Redesigning an antibody against a fucolectin-like protein

An arginine on a loop of the target, a fucolectin-like protein from Elasmobranchii, paired with acidic side chains from both the heavy and light chains of the starting antibody Fv. All structures and outcomes described here were computed, and none was confirmed by experiment.

Target sequence: MMKLAHVLVFAFLWGVFHLGNSHENLVAGVRATQSTTGRHFANANNAIDGNHDSLFHHSSCSLTFRQCNPWWRVDLERHFRIFVVRITNVRSQRNFLNGAEIRIGDSLENNGNNNTLCAKIVNIPSGATRDFFCANPRGVHGRFLNIILPICRNRLIICEVEAYGFHDPH

Starting antibody: VH: QVQLVQSGAEVKKPGASVKVSCKAFGYTFTDYVMHWVRQAPGQGLEWVGWINLKRGKTNYAQKFQGRVTMTRDTSISTAYMELSRLRSDDTAVYYCARPFEYTDAFDIWGQGTMVTVSS VL: DIQMTQSPSSVSASVGDRVTIACRASESSEYDFNWYQQRPGKAPQLLIYAADNLESGVPSRFSGSGSGTDFTLTINSLQPEDFATYYCQQEGRRSNTFGGGTKLEIK

The predicted pose of the binder on its target:
């Protein structure tokens, strides 16, 4: 029941998107931050610049230091109801995104990492792009979208994040 | 086979310039940045800087800012490092090095180019 | 500017000995720290990246540890081919800093 309704909502959003009715990528034109920036050319905004290039040395990915609980956050600047998040992984022999959590909400408590879980990231292949549907079929309301990897001695590397949903002013 | 092959040894006078080349084989040249590291005789390693081979953007160690220029020719998979206003303490072996994937850990090094600056 | 202290500058040891080499950086880069081996007349070779990950083909007698500003390289049961110079390297946001080196000599 829930999975079928979730799929139908996704198919509708994709249909509207492909027909030129713009439900724009919600991260277009906004700003991101991250817990640390491991290289000056790998700041958080690289993950929302519309460039899906997954080769790290093309300067299109964000990167943290290897640390505990690395995180990345975008401020959507307005309130949305978000149904799906699209993520492009770095081309690497290692996976830096497995087990990361997508969290959406209005709070900046713990840098926004305590907000509602939309989805867990599992198994994005090297250099690939995958869609993650929020578990709630009605979407998740929020202004802040976080990706947090709740483990130690790892880094968070993200080459692109896209978010799709509707404006939800209250 | 992945390798970096550098130009031959150079002997220069103080005040001159030197341009060292580094040709890449066995991988897609523009997938990586290229780093340069030098080593004076009997001394340790010293990082000079990097060039983004796709975009041409550079980042130099502060010590070399204003004297070093890094360029590339992507049609022949070759990176260049030029050092101007040479001094005797620029005498060193100059290495090009490729970083490992997403790090600045250098897994592939050129054989080195000896640059000798003497009057 | 990041300052790096590598110690000792040299060590004499015998085949089979255990050797520990230390580096201390003036600023933290978490785990972004690497180790190299350099034989006379050769380019350096990567041994360990990200503090404790062995590069492919590196024998298991090499190990790295540490985080932040203090890092060590340990060689268990030295072999004849291990007599070389060792360098640490810290990856900063805008720069890379090498330690001064440790020359490991046969006793």
């Amino acid at each position: 029941m829930m999975k079928l309704a979730h799929v139908l909502v996704f198919a509708f959003l994709w249909g509207v998107f492909h027909l030129g009715n713009s439900h724009e990528n919600l991260v277009a034109g906004v700003r991101a931050t991250q817990s640390t920036t491991g290289r000056h050319f790998a700041n958080a905004n690289n993950a929302i610049d519309g460039n899906h290039d997954s080769l790290f040395h093309h300067s299109s990915c964000s990167l943290t230091f290897r640390q505990c609980n690395p995180w990345w956050r975008v401020d959507l600047e307005r309130h949305f109801r978000i149904f799906v998040v699209r993520i492009t992984n770095v081309r690497s022999q290692r996976n830096f995104l497995n087990g990361a959590e997508i969290r959406i909400g209005d709070s900046l408590e713990n840098n926004g990492n305590n907000n509602t879980l939309c989805a867990k990231i599992v198994n994005i292949p090297s250099g690939a792009t995958r869609d993650f549907f929020c578990a709630n079929p009605r979407g998740v309301h929020g202004r802040f979208l976080n990706i947090i990897l709740p483990i130690c001695r790892n880094r968070l590397i993200i080459c692109e994040v896209e978010a799709y949903g509707f404006h939800d002013p209250h | 086979q992945v390798q970096l092959v550098q130009s031959g040894a150079e002997v220069k006078k103080p005040g001159a310039s030197v341009k060292v080349s580094c040709k890449a084989f066995g991988y897609t040249f523009t997938d990586y940045v290229m780093h340069w590291v030098r080593q004076a005789p009997g001394q340790g390693l010293e990082w000079v800087g990097w060039i983004n081979l796709k975009r041409g953007k550079t980042n130099y160690a502060q010590k070399f800012q204003g004297r070093v220029t890094m360029t590339r020719d992507t049609s022949i998979s070759t990176a260049y490092m030029e050092l101007s206003r040479l001094r005797s303490d620029d005498t060193a072996v100059y290495y090009c090095a490729r970083p490992f994937e997403y790090t600045d850990a250098f897994d592939i090094w050129g054989q080195g180019t000896m640059v000798t600056v003497s009057s | 500017d990041i300052q790096m202290t590598q110690s000792p500058s040299s060590v004499s040891a015998s085949v089979g000995d255990r050797v520990t080499i230390a580096c201390r950086a003036s600023e933290s880069s978490e785990y972004d720290f690497n180790w190299y081996q350099q034989r006379p007349g050769k380019a350096p070779q990567l041994l360990i990246y990200a503090a404790d990950n062995l590069e492919s083909g590196v024998p298991s007698r090499f190990s790295g540890s540490g985080s932040g500003t203090d890092f060590t390289l340990t060689i268990n049961s030295l072999q004849p081919e291990d007599f070389a110079t060792y360098y640490c390297q810290q990856e900063g946001r805008r720069s890379n800093t090498f330690g001064g080196g440790t020359k490991l000599e046969i006793k």

Numbering runs sequentially along each chain, and antibody residues are marked heavy or light. Each design was built on the incumbent, the best design so far, and compared with it.

The first design changed heavy W to I at position 50, light Y to R at 31 and light E to Q at 91. The tryptophan had touched target H40 and F41, the tyrosine R66, Q67 and R153, and the glutamate R39. The variant was predicted to bind about as strongly as the incumbent, which stayed. Heavy I50 grazed target F41, light R31 met F65, and light Q91 touched R39 without the former salt bridge. The thinner contacts did not explain the tie.

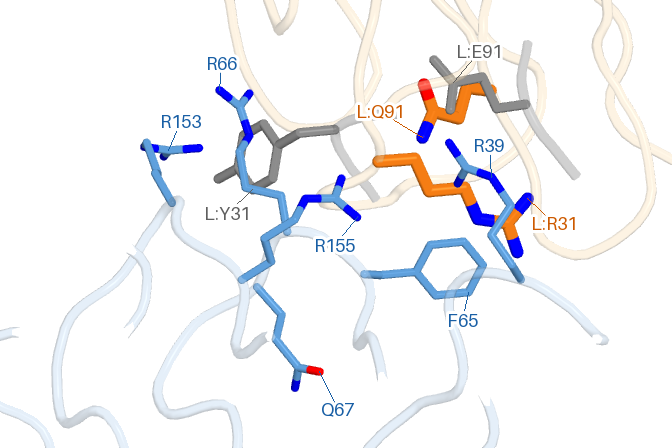
Light Y to R at 31 and E to Q at 91 near target R39 and F65, with old side chains gray, new ones orange and target residues blue. Here and below, any dashes link polar atoms that lie close in one sampled model; a bond that most other predictions lack is treated as absent in the text.

Heavy N to L at position 52 replaced a residue hydrogen-bonded to the backbone of target H57. Predicted binding went up, and the substitution was kept. The leucine only brushed target H57 and S59, but heavy R55 switched its bond to S59 and light D32 gained a salt bridge with R66, suggesting an indirect benefit.

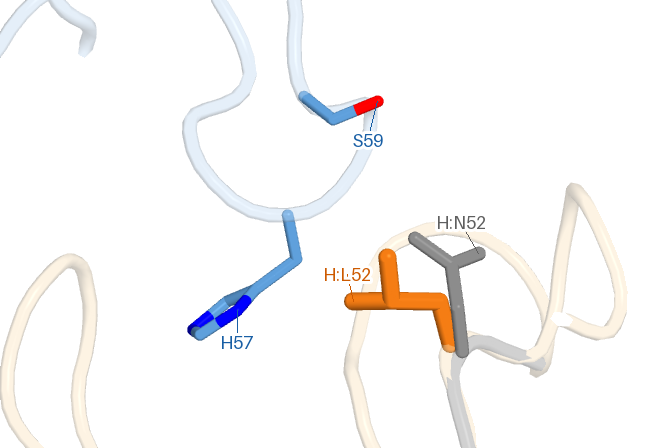
Heavy N to L at 52 beside target H57 and S59.

Next came heavy R to Y at position 55, heavy F to Q at 100 and light R to L at 93. Heavy R55 had bonded to target S59, heavy F100 had no steady partner, and light R93 lay against T37, R39 and H40. The variant performed worse than the incumbent in prediction. The tyrosine met target H58, the glutamine grazed H57 and the leucine kept only T37. Heavy E101 also lost its bonds to target S92 and Q93, which may have contributed.

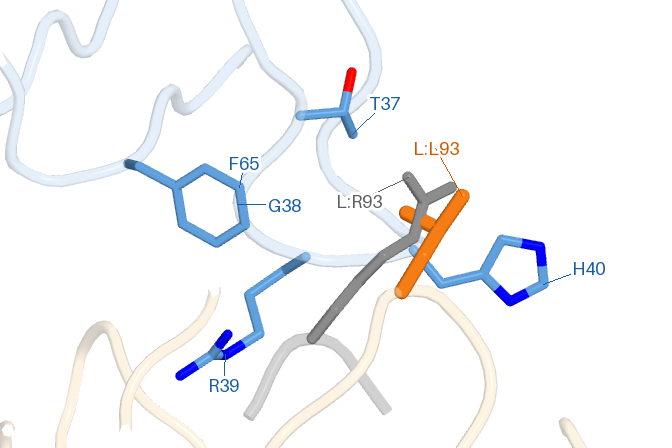
Light R to L at 93 near target T37, R39 and H40.

Heavy Y to W at position 102 was paired with light R to W at 93. The tyrosine had nestled among target F56, L63, F96, R155 and I157 and bonded to R39 and R94; the arginine touched T37, R39 and H40. The variant was predicted to bind less strongly than the incumbent. Light W93 kept those partners, but heavy W102 lost target L63 and the hydrogen bonds, so its larger ring perhaps fitted poorly.

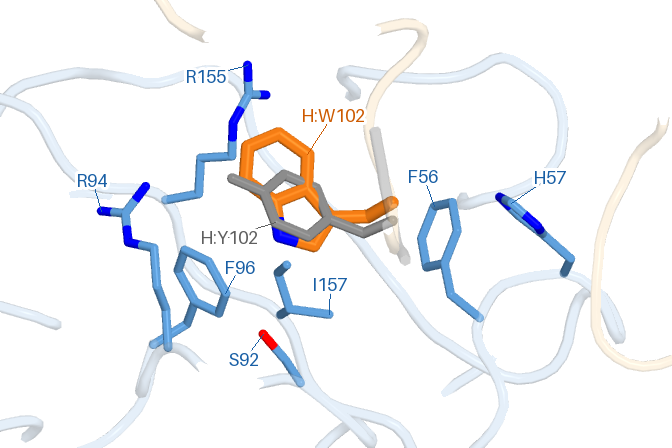
Heavy Y to W at 102 among target F56, F96, R155 and I157.

Light D to S at position 32 replaced an acid paired with target R66 and R155. Predicted binding went down. Serine kept only a hydrogen bond to R155, suggesting that these arginines favored a negative charge over a merely polar group.

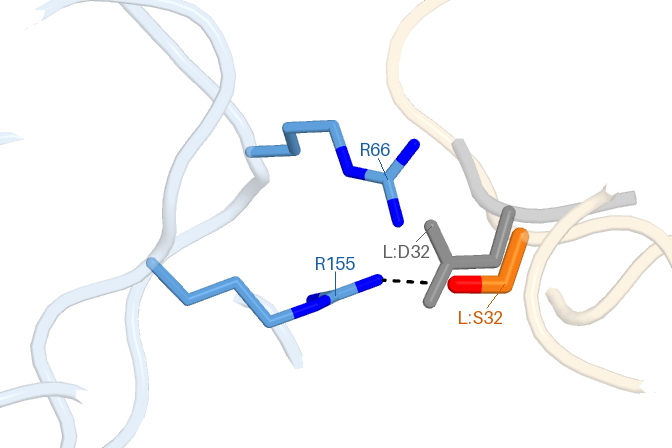
Light D to S at 32 beside target R66 and R155.

Another design combined heavy E to S at position 101, heavy Y to I at 102 and light R to N at 94. The glutamate had bonded to target H57, S92 and Q93, the tyrosine occupied the F56 patch, and the arginine touched H40. Modelled performance was on par with the incumbent, which stayed. Serine grazed target H57 and S92, and asparagine kept H40. Isoleucine met F56, V90, F96 and I157, hydrophobic packing that may have offset the lost bonds.

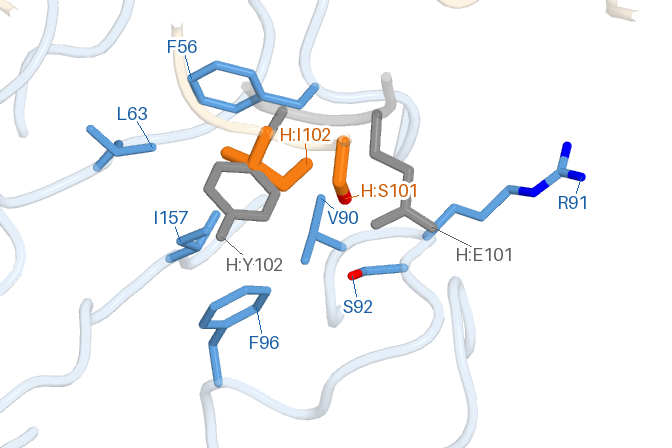
Heavy Y to I at 102 and E to S at 101 near target F56, V90 and S92.

Heavy K to L at position 57 came with heavy D to S at 104 and light E to T at 91. The lysine had brushed target H40, while both acids formed salt bridges with R39. The variant was expected to bind less strongly than the incumbent. Leucine found no steady partner, serine hydrogen-bonded to target R39, and threonine hardly reached it. Removing both charges was the likely cost.

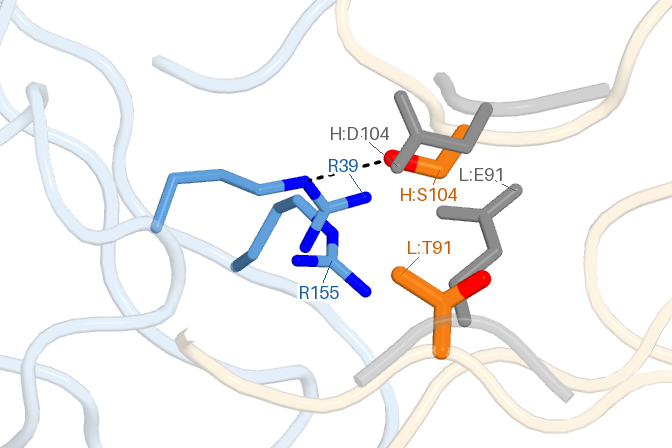
Light E to T at 91 and heavy D to S at 104 near target R39 and R155.

Heavy L to S at position 52 and light E to R at 91 altered a residue grazing target H57 and S59 and an acid paired with R39. Predicted binding fell sharply. The complex could not be modelled reliably, leaving the new contacts unknown, although repulsion between light R91 and target R39 was plausible.

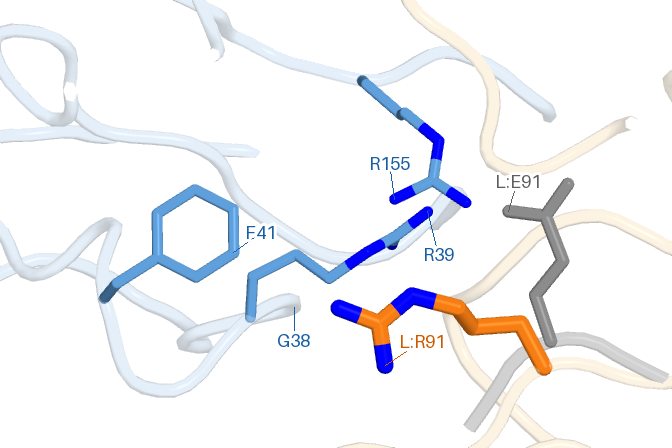
Light E to R at 91, laid onto the earlier design's pose, near target R39 and R155.

Heavy D to I at position 31 changed a residue resting on target L55. In prediction, the variant performed far worse than the incumbent. Isoleucine still rested on L55, so the contacts offered no explanation.

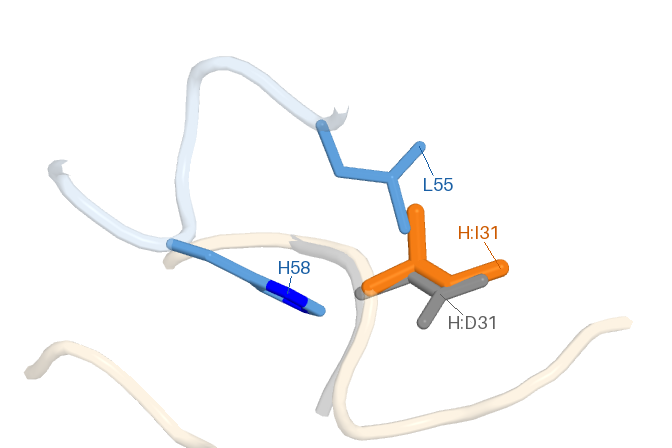
Heavy D to I at 31 beside target L55 and H58.

The next substitutions were heavy Y to N at position 32, heavy E to D at 101 and light E to Y at 30. Heavy Y32 had skimmed target H57, heavy E101 bonded to H57, S92 and Q93, and light E30 skimmed R66 and Q67. The variant was predicted to bind more strongly and became the incumbent. Asparagine hydrogen-bonded to target H57, aspartate retained S92 and Q93, and tyrosine lay against T36, F65 and Q67. Firming up marginal contacts probably helped, though no substitution was tested alone.

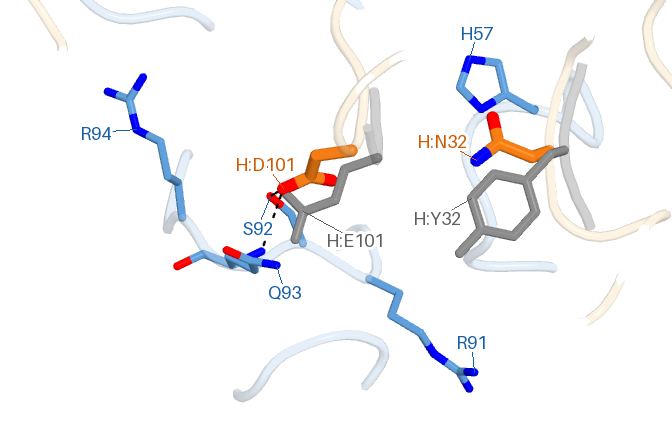
Heavy E to D at 101 and Y to N at 32 near target H57, S92 and Q93.

Heavy T to D at position 103 accompanied light R to E at 93. The threonine had grazed target R39 and H57, and the arginine touched T37, R39 and H40. Predicted binding rose, and both were carried forward. Heavy D103 formed salt bridges with target R66, R94 and R155, heavy D101 paired with target R94, and light E93 met G38, R39 and H40. Together, the substitutions seemed to match this basic surface better.

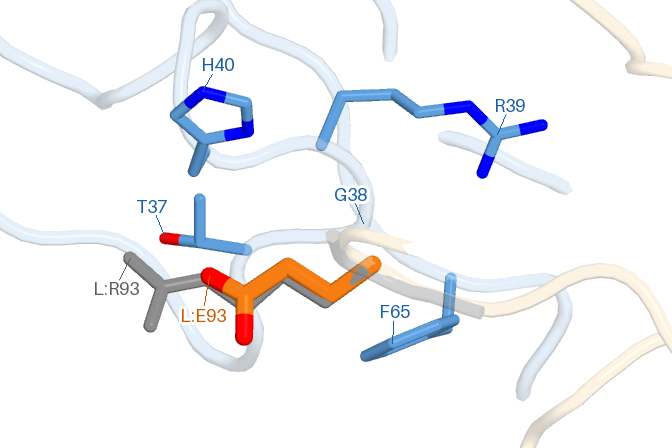
Light R to E at 93 near target G38, R39 and H40.

The heavy chain then received D to Y at position 31, Y to L at 102 and D to W at 103. These positions had contacted target L55, the F56 patch and the arginine cluster, respectively. The variant was computed to perform worse than the incumbent. Tyrosine kept target L55, leucine met F56, V90 and F96, and tryptophan leaned on R155. The lost salt bridges were a likely cause, though replacing heavy D31 alone had also hurt.

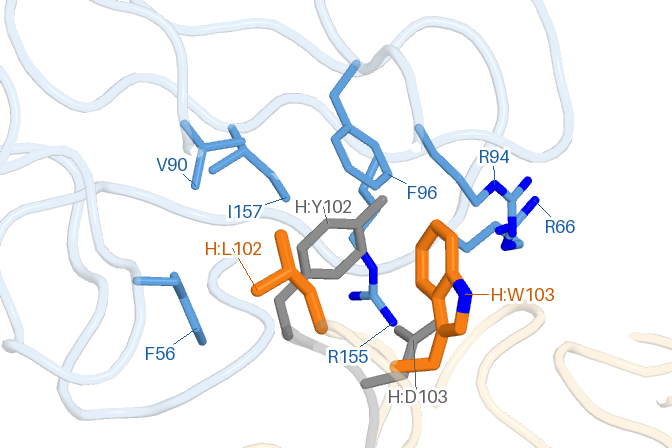
Heavy Y to L at 102 and D to W at 103 near target F56, R66, R94 and R155.

Light E to P at position 93 replaced a residue touching target G38, R39 and H40. The variant was predicted to bind about as strongly as the incumbent and was not kept. Proline met target R39 and F65 and bonded to H40 through its backbone, suggesting that charge was dispensable here.

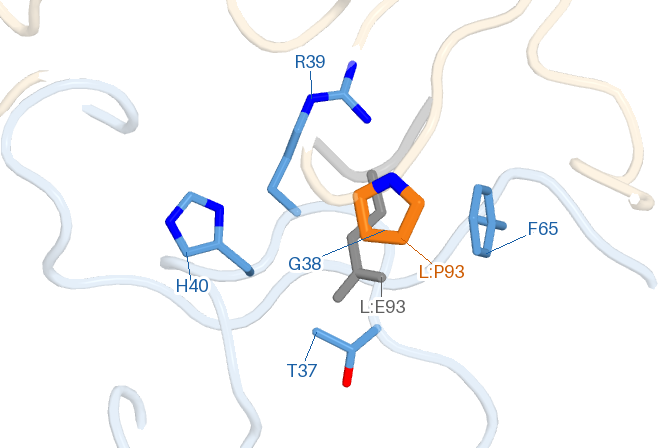
Light E to P at 93 near target R39, H40 and F65.

Light D to L at position 52 changed an acid paired with target R153. Predicted binding stayed about flat, and the incumbent remained. Leucine lay against R153, so either packing compensated or that salt bridge contributed little.

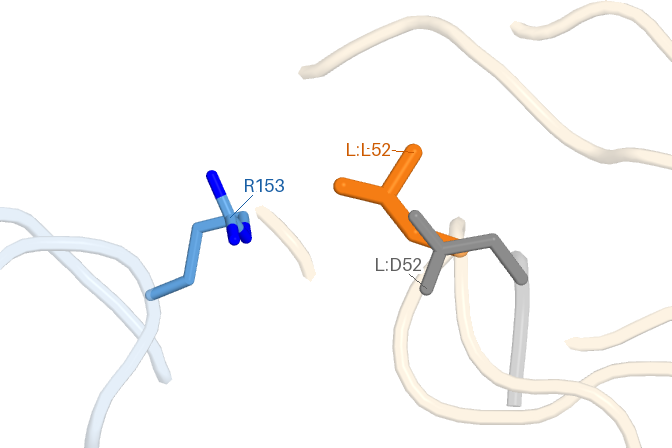
Light D to L at 52 beside target R153.

Heavy D to Y at position 101 joined light Y to R at 30 and light D to N at 52. The acids had paired with target R94 and R153, respectively, and the tyrosine covered T36, F65 and Q67. Modelled performance was far worse than the incumbent's. Heavy Y101 bonded to target H57 and R91, light R30 kept T36 and F65, and light N52 hydrogen-bonded to R153. Removing acids while adding an arginine probably suited this positive surface poorly.

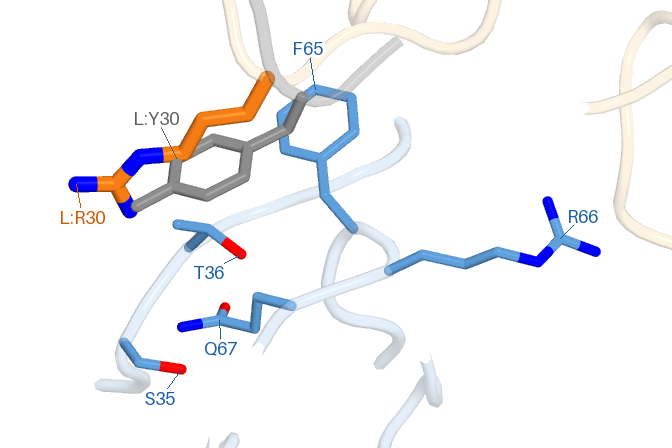
Light Y to R at 30 near target T36, F65, R66 and Q67.

Light G to A at position 92 added a methyl group where the backbone had bonded to target R39. The variant was expected to bind about as strongly as the incumbent, which stayed. Alanine only skimmed target G38, R39 and F65, so that bond seemed expendable.

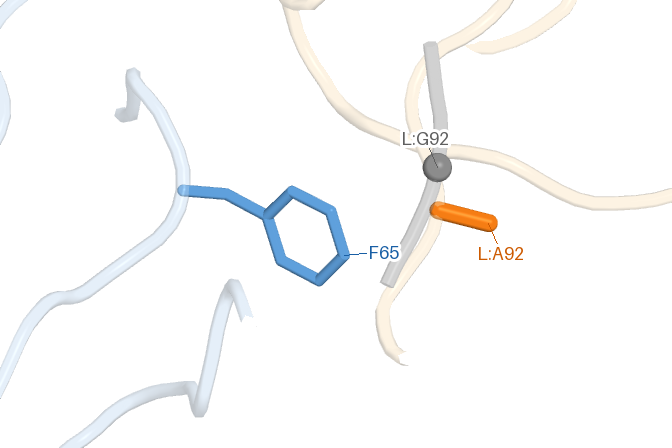
Light G to A at 92 beside target F65.

The best design carried heavy N32, L52, D101 and D103 with light Y30 and E93. It was predicted to bind far better than the start, and its interface was modelled with confidence.

Final antibody: VH: QVQLVQSGAEVKKPGASVKVSCKAFGYTFTDNVMHWVRQAPGQGLEWVGWILLKRGKTNYAQKFQGRVTMTRDTSISTAYMELSRLRSDDTAVYYCARPFDYDDAFDIWGQGTMVTVSS VL: DIQMTQSPSSVSASVGDRVTIACRASESSYYDFNWYQQRPGKAPQLLIYAADNLESGVPSRFSGSGSGTDFTLTINSLQPEDFATYYCQQEGERSNTFGGGTKLEIK

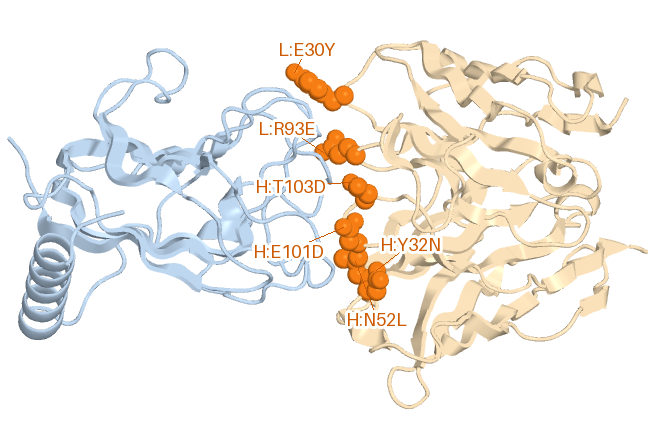
The final complex, with the target pale blue, the antibody pale orange and side chains that differ from the start as orange spheres.

Overall, the predictions favored acids facing the target's loop arginines: heavy D101 and D103 and light D32 toward the cluster of R66, R94 and R155, and heavy D104 and light E91 toward R39. Only light D32 among these was tested alone, and glutamine at light 91 was tolerated in one combination. The target's F56 patch suited tyrosine at heavy 102, with isoleucine a possible alternative, whereas designs containing tryptophan or leucine there fared worse. The predictions also favored leucine at heavy 52, aspartate at heavy 31 and, as part of a group, heavy N32 for hydrogen bonding and light Y30 for packing. Light positions 52, 92 and 93 tolerated the nonpolar replacements tried singly. The main things to avoid were isoleucine at heavy 31, stripping the central acids, and combining the loss of an acid with an added arginine.